Researcher: The surface this binder covers is a mostly helical, largely acidic face of a barstar family protein from Deinococcus, with aromatic and basic side chains among the acids. The binder is an 89-residue minibinder.

Target sequence: MMDFPHTDELPSGLQPAPAEPRLWAAGARLMFRELELQHVQDKDDLMQALGRDLTLPPHFGHNWDALYDVLSDPATARPEAIHLCHLEAFRTAHPKLAADLLDVLLDAQSERARSGVGLWLLT

Starting binder sequence: SEELAEAEAEREQNERAAELFDRFLEKVRFHEIPLAEEGREHLRQKYKRRIRRLVRDGRDVTDEDVERLAREAVAEARKENEEYEAALQ

Predicted complex (target, then binder):
Amino acid sequence: MMDFPHTDELPSGLQPAPAEPRLWAAGARLMFRELELQHVQDKDDLMQALGRDLTLPPHFGHNWDALYDVLSDPATARPEAIHLCHLEAFRTAHPKLAADLLDVLLDAQSERARSGVGLWLLT
Amino acid sequence: SEELAEAEAEREQNERAAELFDRFLEKVRFHEIPLAEEGREHLRQKYKRRIRRLVRDGRDVTDEDVERLAREAVAEARKENEEYEAALQ
Repeated sequence: MMDFPHTDELPSGLQPAPAEPRLWAAGARLMFRELELQHVQDKDDLMQALGRDLTLPPHFGHNWDALYDVLSDPATARPEAIHLCHLEAFRTAHPKLAADLLDVLLDAQSERARSGVGLWLLT
Repeated sequence: SEELAEAEAEREQNERAAELFDRFLEKVRFHEIPLAEEGREHLRQKYKRRIRRLVRDGRDVTDEDVERLAREAVAEARKENEEYEAALQ
């Protein structure tokens, strides 16, 4: 009920990135992160990129359940936007890995929405 | 081919996850918990997806693990019910 959330809806699904996504996020009072997928070739690369680019805890377990846990943890979740850089090329090159990643991101987004804490996934 | 092997592995993972989820449901027995059906469905889907993630992570999910997950789900359902009843006050 505070002054910064948009009261008409929280995000659901992926949405197109605006032309200046960092500025858009700042104007919306969102934490902003960019996940760079351009050079990810396998799950190990992806987990390293996630830990680095999203500033995950240093003891982050490199697995899907651990990823979900850190992204949906109500004690630490804050309104946040993640720009998924080069997602379409990544989906084309690694369709199963991309689907697994998106399943986790969308599940975390849904859980956070239930707690009133948005997660914007920008493509 | 690698595409065929990948598809078969994914099918086997999905089948294993479905089996584990059925065992989980047998232990939780959501229909016996005083919680709205929307809350029950939310928790069913949440733990269905969690079990799927554990299987995709290559975890050897044991009967003890399923029992632990069931206890967590029951605790979460009871907490949600308590919050609902408190809000009616």

How do the two meet?

Modeller: Mainly through the binder's second helix, which runs from the target's E111 and R114, past D107 and D65, to W64 and K43. The first helix grazes the target's K96, and the third reaches R114. All the complexes here are computed, and the binding outcomes are predictions drawn from them rather than measurements. Each trial makes its swaps in the binder and is compared with the best design so far.

Researcher: Summarise the binding consequence of E6V with E10P.

Modeller: Reduced binding is predicted, so neither is kept. Both first-helix glutamates only brush the target's K96. V6 loses that touch, while P10 settles against the lysine. Removing negative charge near K96 may cost attraction, and proline may disturb the helix, but the trial can't separate the swaps.

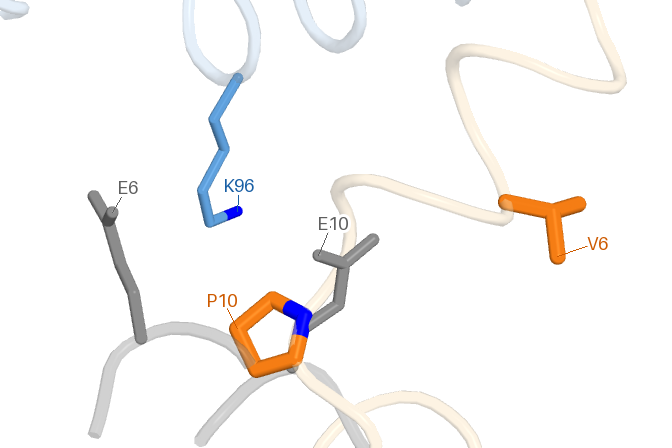
E10P and E6V near the target's K96, with old side chains in gray, new ones in orange and target residues in blue. Each close-up shows one of several predicted models, with close polar atoms joined by dashes; the discussion ignores those that don't recur across predictions.

Researcher: Before I put E80N on the order sheet, does it hurt binding?

Modeller: No, it's predicted to be essentially neutral, and E80 stays. This third-helix glutamate forms a salt bridge with the target's R114, whereas asparagine makes no lasting contact. That charge pair apparently contributes little.

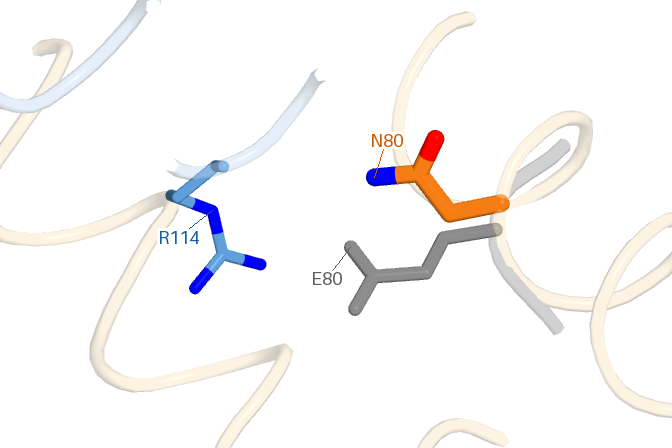
E80N beside the target's R114.

Researcher: Estimate whether R49N with D57G improves, impairs or maintains binding.

Modeller: It likely impairs it severely, and both are dropped. In the second helix, R49 pairs with the target's D107. D57 pairs with K43, rests against N63 and W64, and hydrogen-bonds to the backbone of W64 and D65. The variant has no reliable placement on the target. Glycine can't supply D57's side-chain contacts, which is a plausible cause, though R49 changes too.

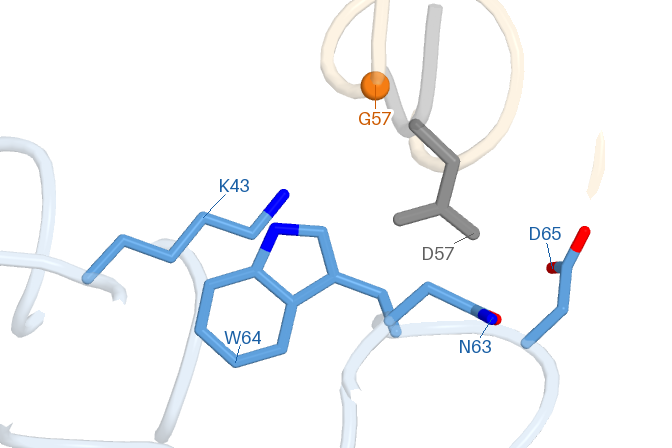
D57G with the target's K43, N63, W64 and D65.

Researcher: Does K46R with R53G favour binding or disfavour it?

Modeller: The prediction strongly disfavours it, so neither is carried forward. K46 forms a salt bridge with the target's E111. R53, mid-interface on the same helix, lies against W64, D65 and Y68 and bridges to D65 and D107. The variant's binding position becomes uncertain. K46R preserves charge while R53G removes a whole side chain, so I suspect the latter, without proof.

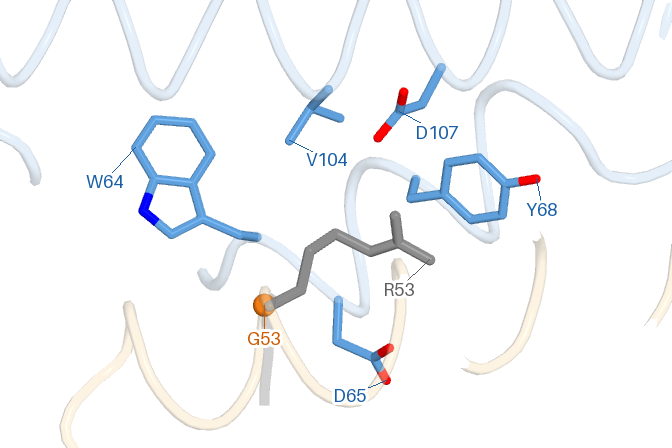
R53G with the target's W64, D65, Y68, V104 and D107.

Researcher: Quick sanity check on H42D: gain, loss or wash?

Modeller: A large predicted loss, so H42 stays. This second-helix histidine leans on the target's R114 and hydrogen-bonds to it. With aspartate, no convincing complex emerges. An acid might seem a good partner for arginine, but it lacks the ring and may be repelled by the target's nearby E111.

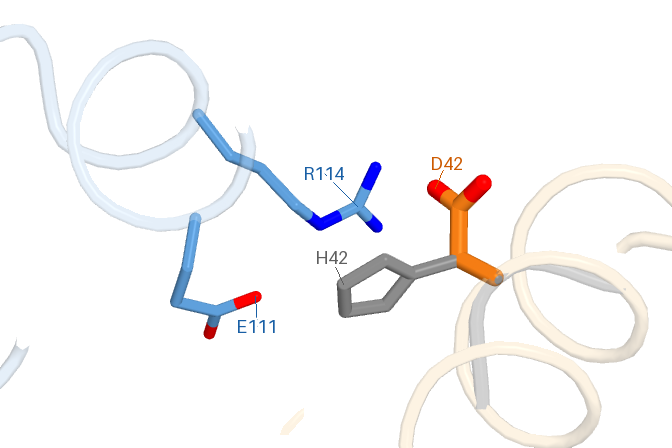
H42D, laid onto the earlier design's pose, with the target's E111 and R114.

Researcher: Sum up what H31S does to binding.

Modeller: Predicted binding is about unaltered, and the swap isn't adopted. Position 31 lies in a binder loop, where neither histidine nor serine keeps in contact with the target.

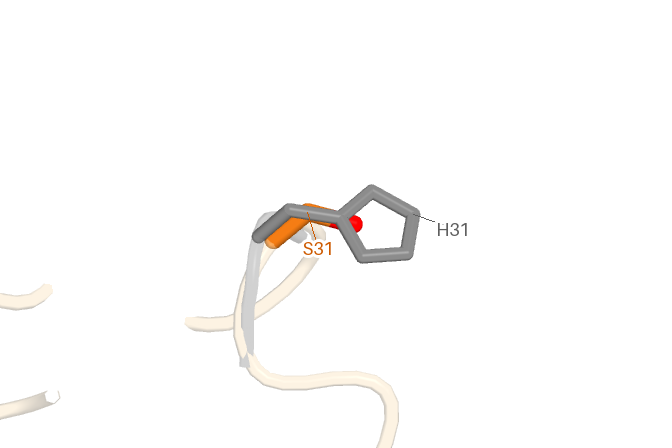
H31S, with no target residue close enough to be drawn.

Researcher: Would ordering R56H set binding back?

Modeller: Yes, binding is expected to suffer, so R56 stays. Its salt bridge from the second helix to the target's D100 becomes a hydrogen bond. Elsewhere, the binder's R50 gains a bridge to D69, and its R53 trades D65 for D103. Those gains evidently don't compensate, perhaps because a shorter, mostly neutral histidine suits this acidic spot less well.

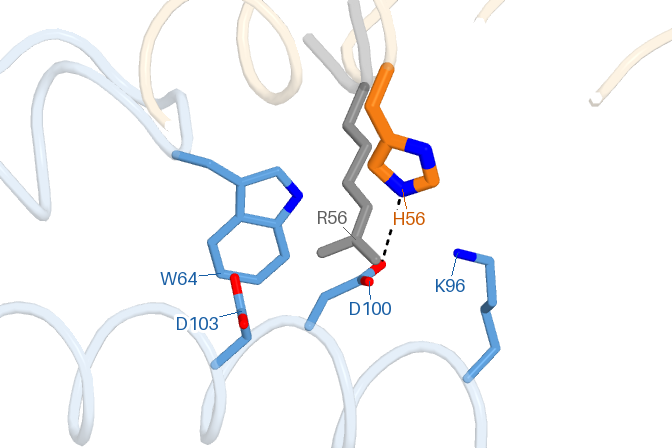
R56H with the target's W64, K96, D100 and D103.

Researcher: Is R50S likely to improve, impair or maintain binding?

Modeller: Likely to impair it badly, and it's discarded. R50, on the second helix, forms a salt bridge with the target's D65. Serine has neither the charge nor the reach for that, and the variant finds no dependable pose.

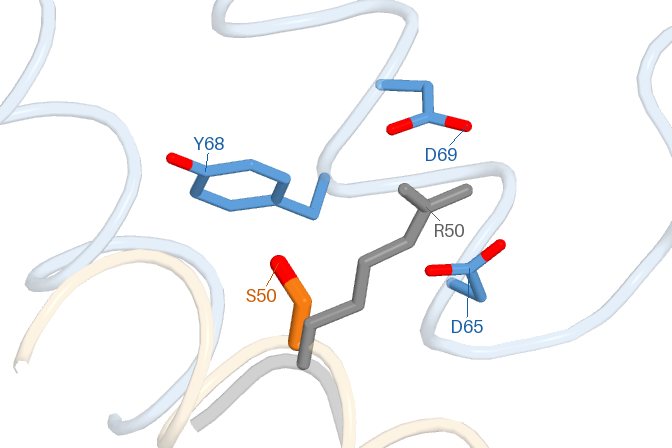
R50S with the target's D65, Y68 and D69.

Researcher: Does R49F work for binding or against it?

Modeller: Heavily against it in the prediction, so it isn't kept. Arginine lies along the target's D107 and pairs with its charge. With phenylalanine, the binder can't be placed with confidence. The swap both removes a charge and puts a rigid, greasy ring beside an acid, and this trial alone can't tell which matters.

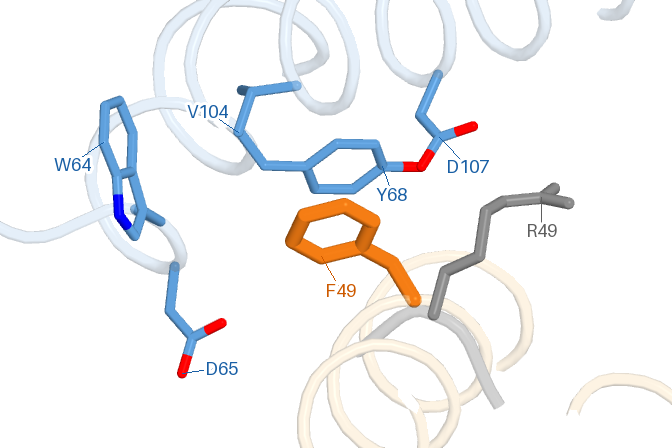
R49F with the target's W64, D65, Y68, V104 and D107.

Researcher: R50E: gain, loss or wash?

Modeller: A heavy computed loss, and it's set aside. The arginine's bridge to the target's D65 goes, and no trustworthy complex forms. Glutamate would face both D65 and D69, so repulsion is a reasonable explanation.

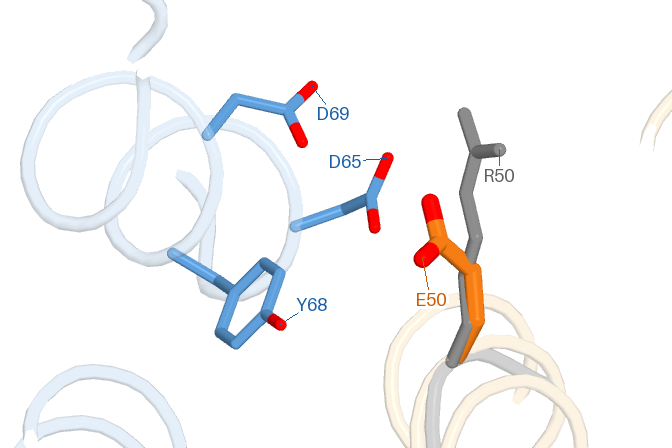
R50E, laid onto the earlier design's pose, with the target's D65, Y68 and D69.

Researcher: Summarise the effect of R50F on binding.

Modeller: Greatly reduced binding is predicted, so arginine stays. Phenylalanine can't form the salt bridge with the target's D65, and the pose is again uncertain. Small, acidic and aromatic replacements all fare badly, suggesting that this position needs positive charge.

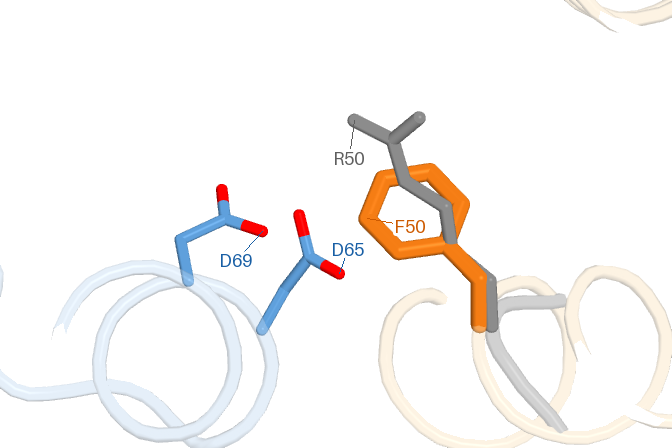
R50F, laid onto the earlier design's pose, with the target's D65 and D69.

Researcher: Before R49Y goes on the order sheet, does it hurt binding?

Modeller: Yes, predicted binding suffers greatly, and it's dropped. Arginine's pairing with the target's D107 gives way to no well-defined complex. Tyrosine's hydroxyl brings no rescue relative to phenylalanine, so a bulky ring may simply fit poorly here.

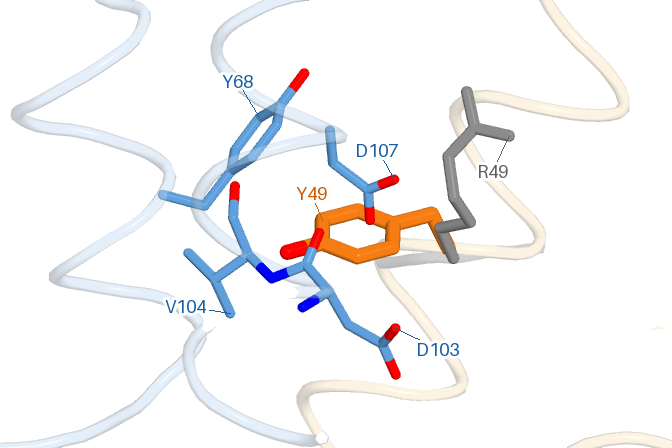
R49Y with the target's Y68, D103, V104 and D107.

Researcher: What's your estimate for Q13E: improves, impairs or maintains?

Modeller: It likely improves binding, and it joins the best design so far. Glutamine on the first helix only skims the target's K96, while glutamate forms a salt bridge with it. The side chains are nearly the same shape, so the added charge probably accounts for the gain.

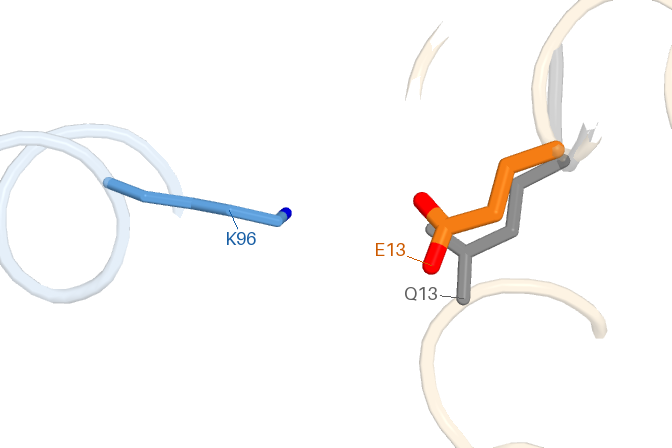
Q13E beside the target's K96.

Researcher: Does E2R with R50K favour binding or disfavour it?

Modeller: The prediction favours it, and both are carried forward alongside Q13E. Position 2, at the start of the first helix, has no steady target contact before or after. K50 keeps the salt bridge to the target's D65, consistent with a need for positive charge. The contacts don't explain the gain. E2R makes the binder less negative, which might suit an acidic target, but neither swap can be credited alone.

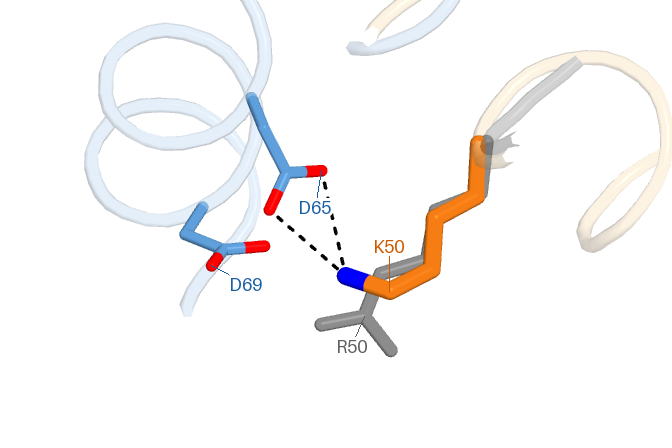
R50K with the target's D65 and D69.

Researcher: Quick check on K46Y with D57W: gain, loss or wash?

Modeller: A large modelled loss, so both are discarded. Tyrosine can't reproduce K46's salt bridge with the target's E111. Tryptophan replaces the compact acid that pairs with K43 and binds the backbone of W64 and D65. No credible pose remains, and either swap could be responsible.

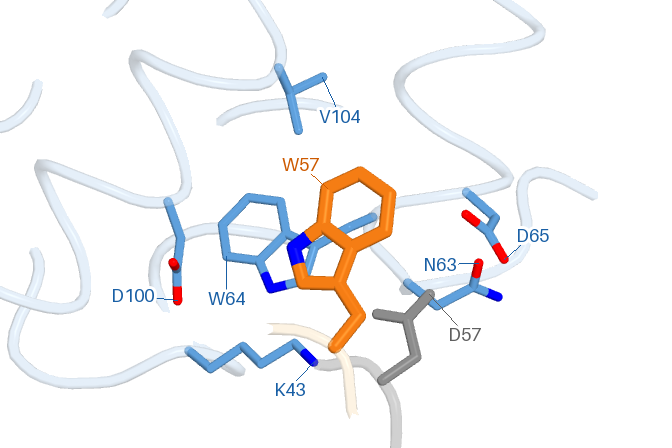
D57W with the target's K43, N63, W64, D65, D100 and V104.

Researcher: Summarise the binding consequence of R53E with D57W.

Modeller: Sharply reduced binding is predicted, and neither is kept. R53E puts an acid where arginine bridges the target's D65 and D107, while D57W again removes the partner for K43 and the nearby backbone. The complex can't be modelled convincingly. Repulsion and crowding are both plausible, and their shares are unknown.

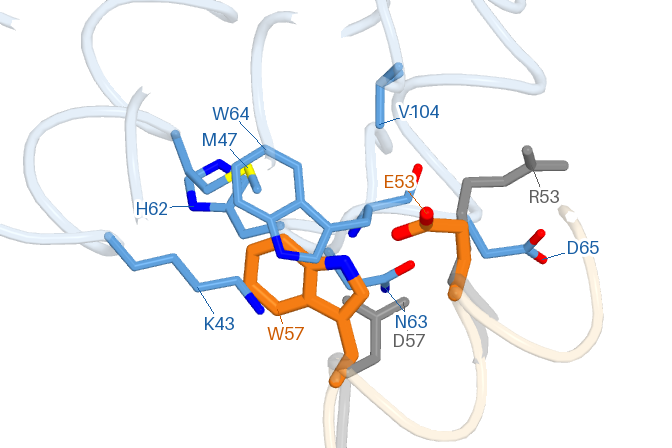
D57W and R53E, laid onto the earlier design's pose, with the target's K43, M47, H62, N63, W64, D65 and V104.

Researcher: If I order R49G, does binding suffer?

Modeller: No, it's predicted to help, and it joins the best design so far. Glycine gives up the salt bridge with the target's D107 and only grazes it. The binder's K50 now nestles against D65, R53 loses its bridge to D65, and R56 no longer sits close to the like-charged K96. Removing bulk may let the helix settle more comfortably. That fits the poor showing of rings at 49, although those trials use an earlier background. The arginine's bridge is evidently dispensable here.

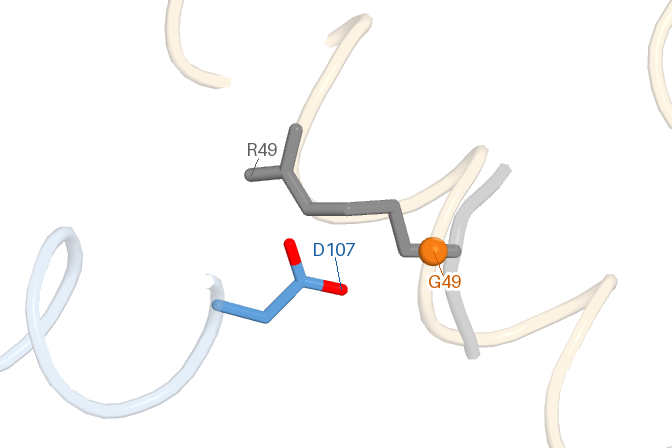
R49G beside the target's D107.

Researcher: Estimate whether E13Y with R56Y improves, impairs or maintains binding.

Modeller: It likely impairs it greatly, so both are dropped. E13's salt bridge to the target's K96 disappears, with Y13 making no steady contact. R56 by now bridges D100 and D103, whereas Y56 only brushes K43, W64, K96 and D100. The binder's E10 picks up a bridge to K96, apparently not enough. Earlier single swaps favour charge at both positions, so both losses probably contribute.

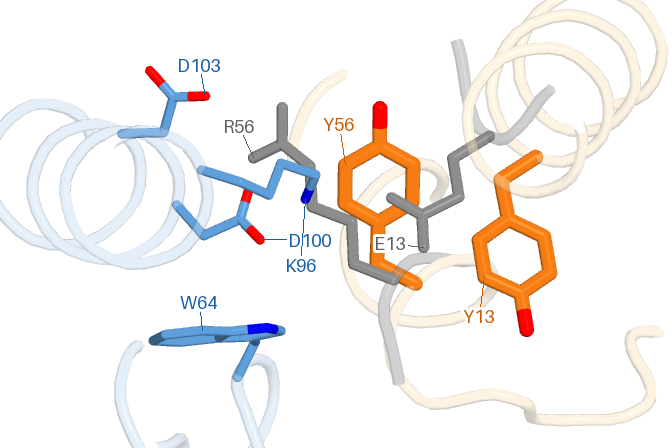
R56Y and E13Y with the target's W64, K96, D100 and D103.

Researcher: Which design comes out best overall?

Modeller: The one carrying E2R, Q13E, R49G and R50K. It's predicted to bind far better than the starting design, and its modelled interface is confident.

Final binder sequence: SRELAEAEAEREENERAAELFDRFLEKVRFHEIPLAEEGREHLRQKYKGKIRRLVRDGRDVTDEDVERLAREAVAEARKENEEYEAALQ

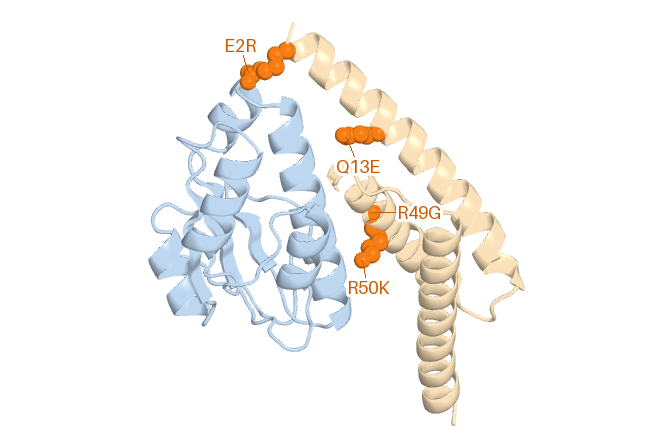
The whole final complex, with the target in pale blue, the binder in pale orange and side chains that differ from the start as orange spheres.

Researcher: So what does this target want from a binder?

Modeller: The predictions favour a helix that presents long, positive side chains to the target's acids. That means lysine or arginine at binder position 50 for D65, and arginine at 56 for D100 and D103. They also favour keeping K46 against E111, and R53 against D107 and the patch of W64, Y68 and V104, though those two are only changed alongside other swaps. The binder's R52 bridges to D103 and L54 rests on D65, both untested.

Flanking that positive stretch, the models favour histidine at 42 for the target's R114 and E111, and glutamate at 13 for K96. Aspartate at 57 suits K43 and the backbone of W64 and D65, again on evidence from paired swaps only. Position 49 does best with glycine, while 31 and 80 tolerate the polar replacements tried.

The predictions argue against aspartate at 42, losing the positive charge at 50 or 56, and aromatic rings at 49, 50 or 56. They also warn against valuing every salt bridge equally, since those from binder positions 49 and 80 can go without a predicted penalty.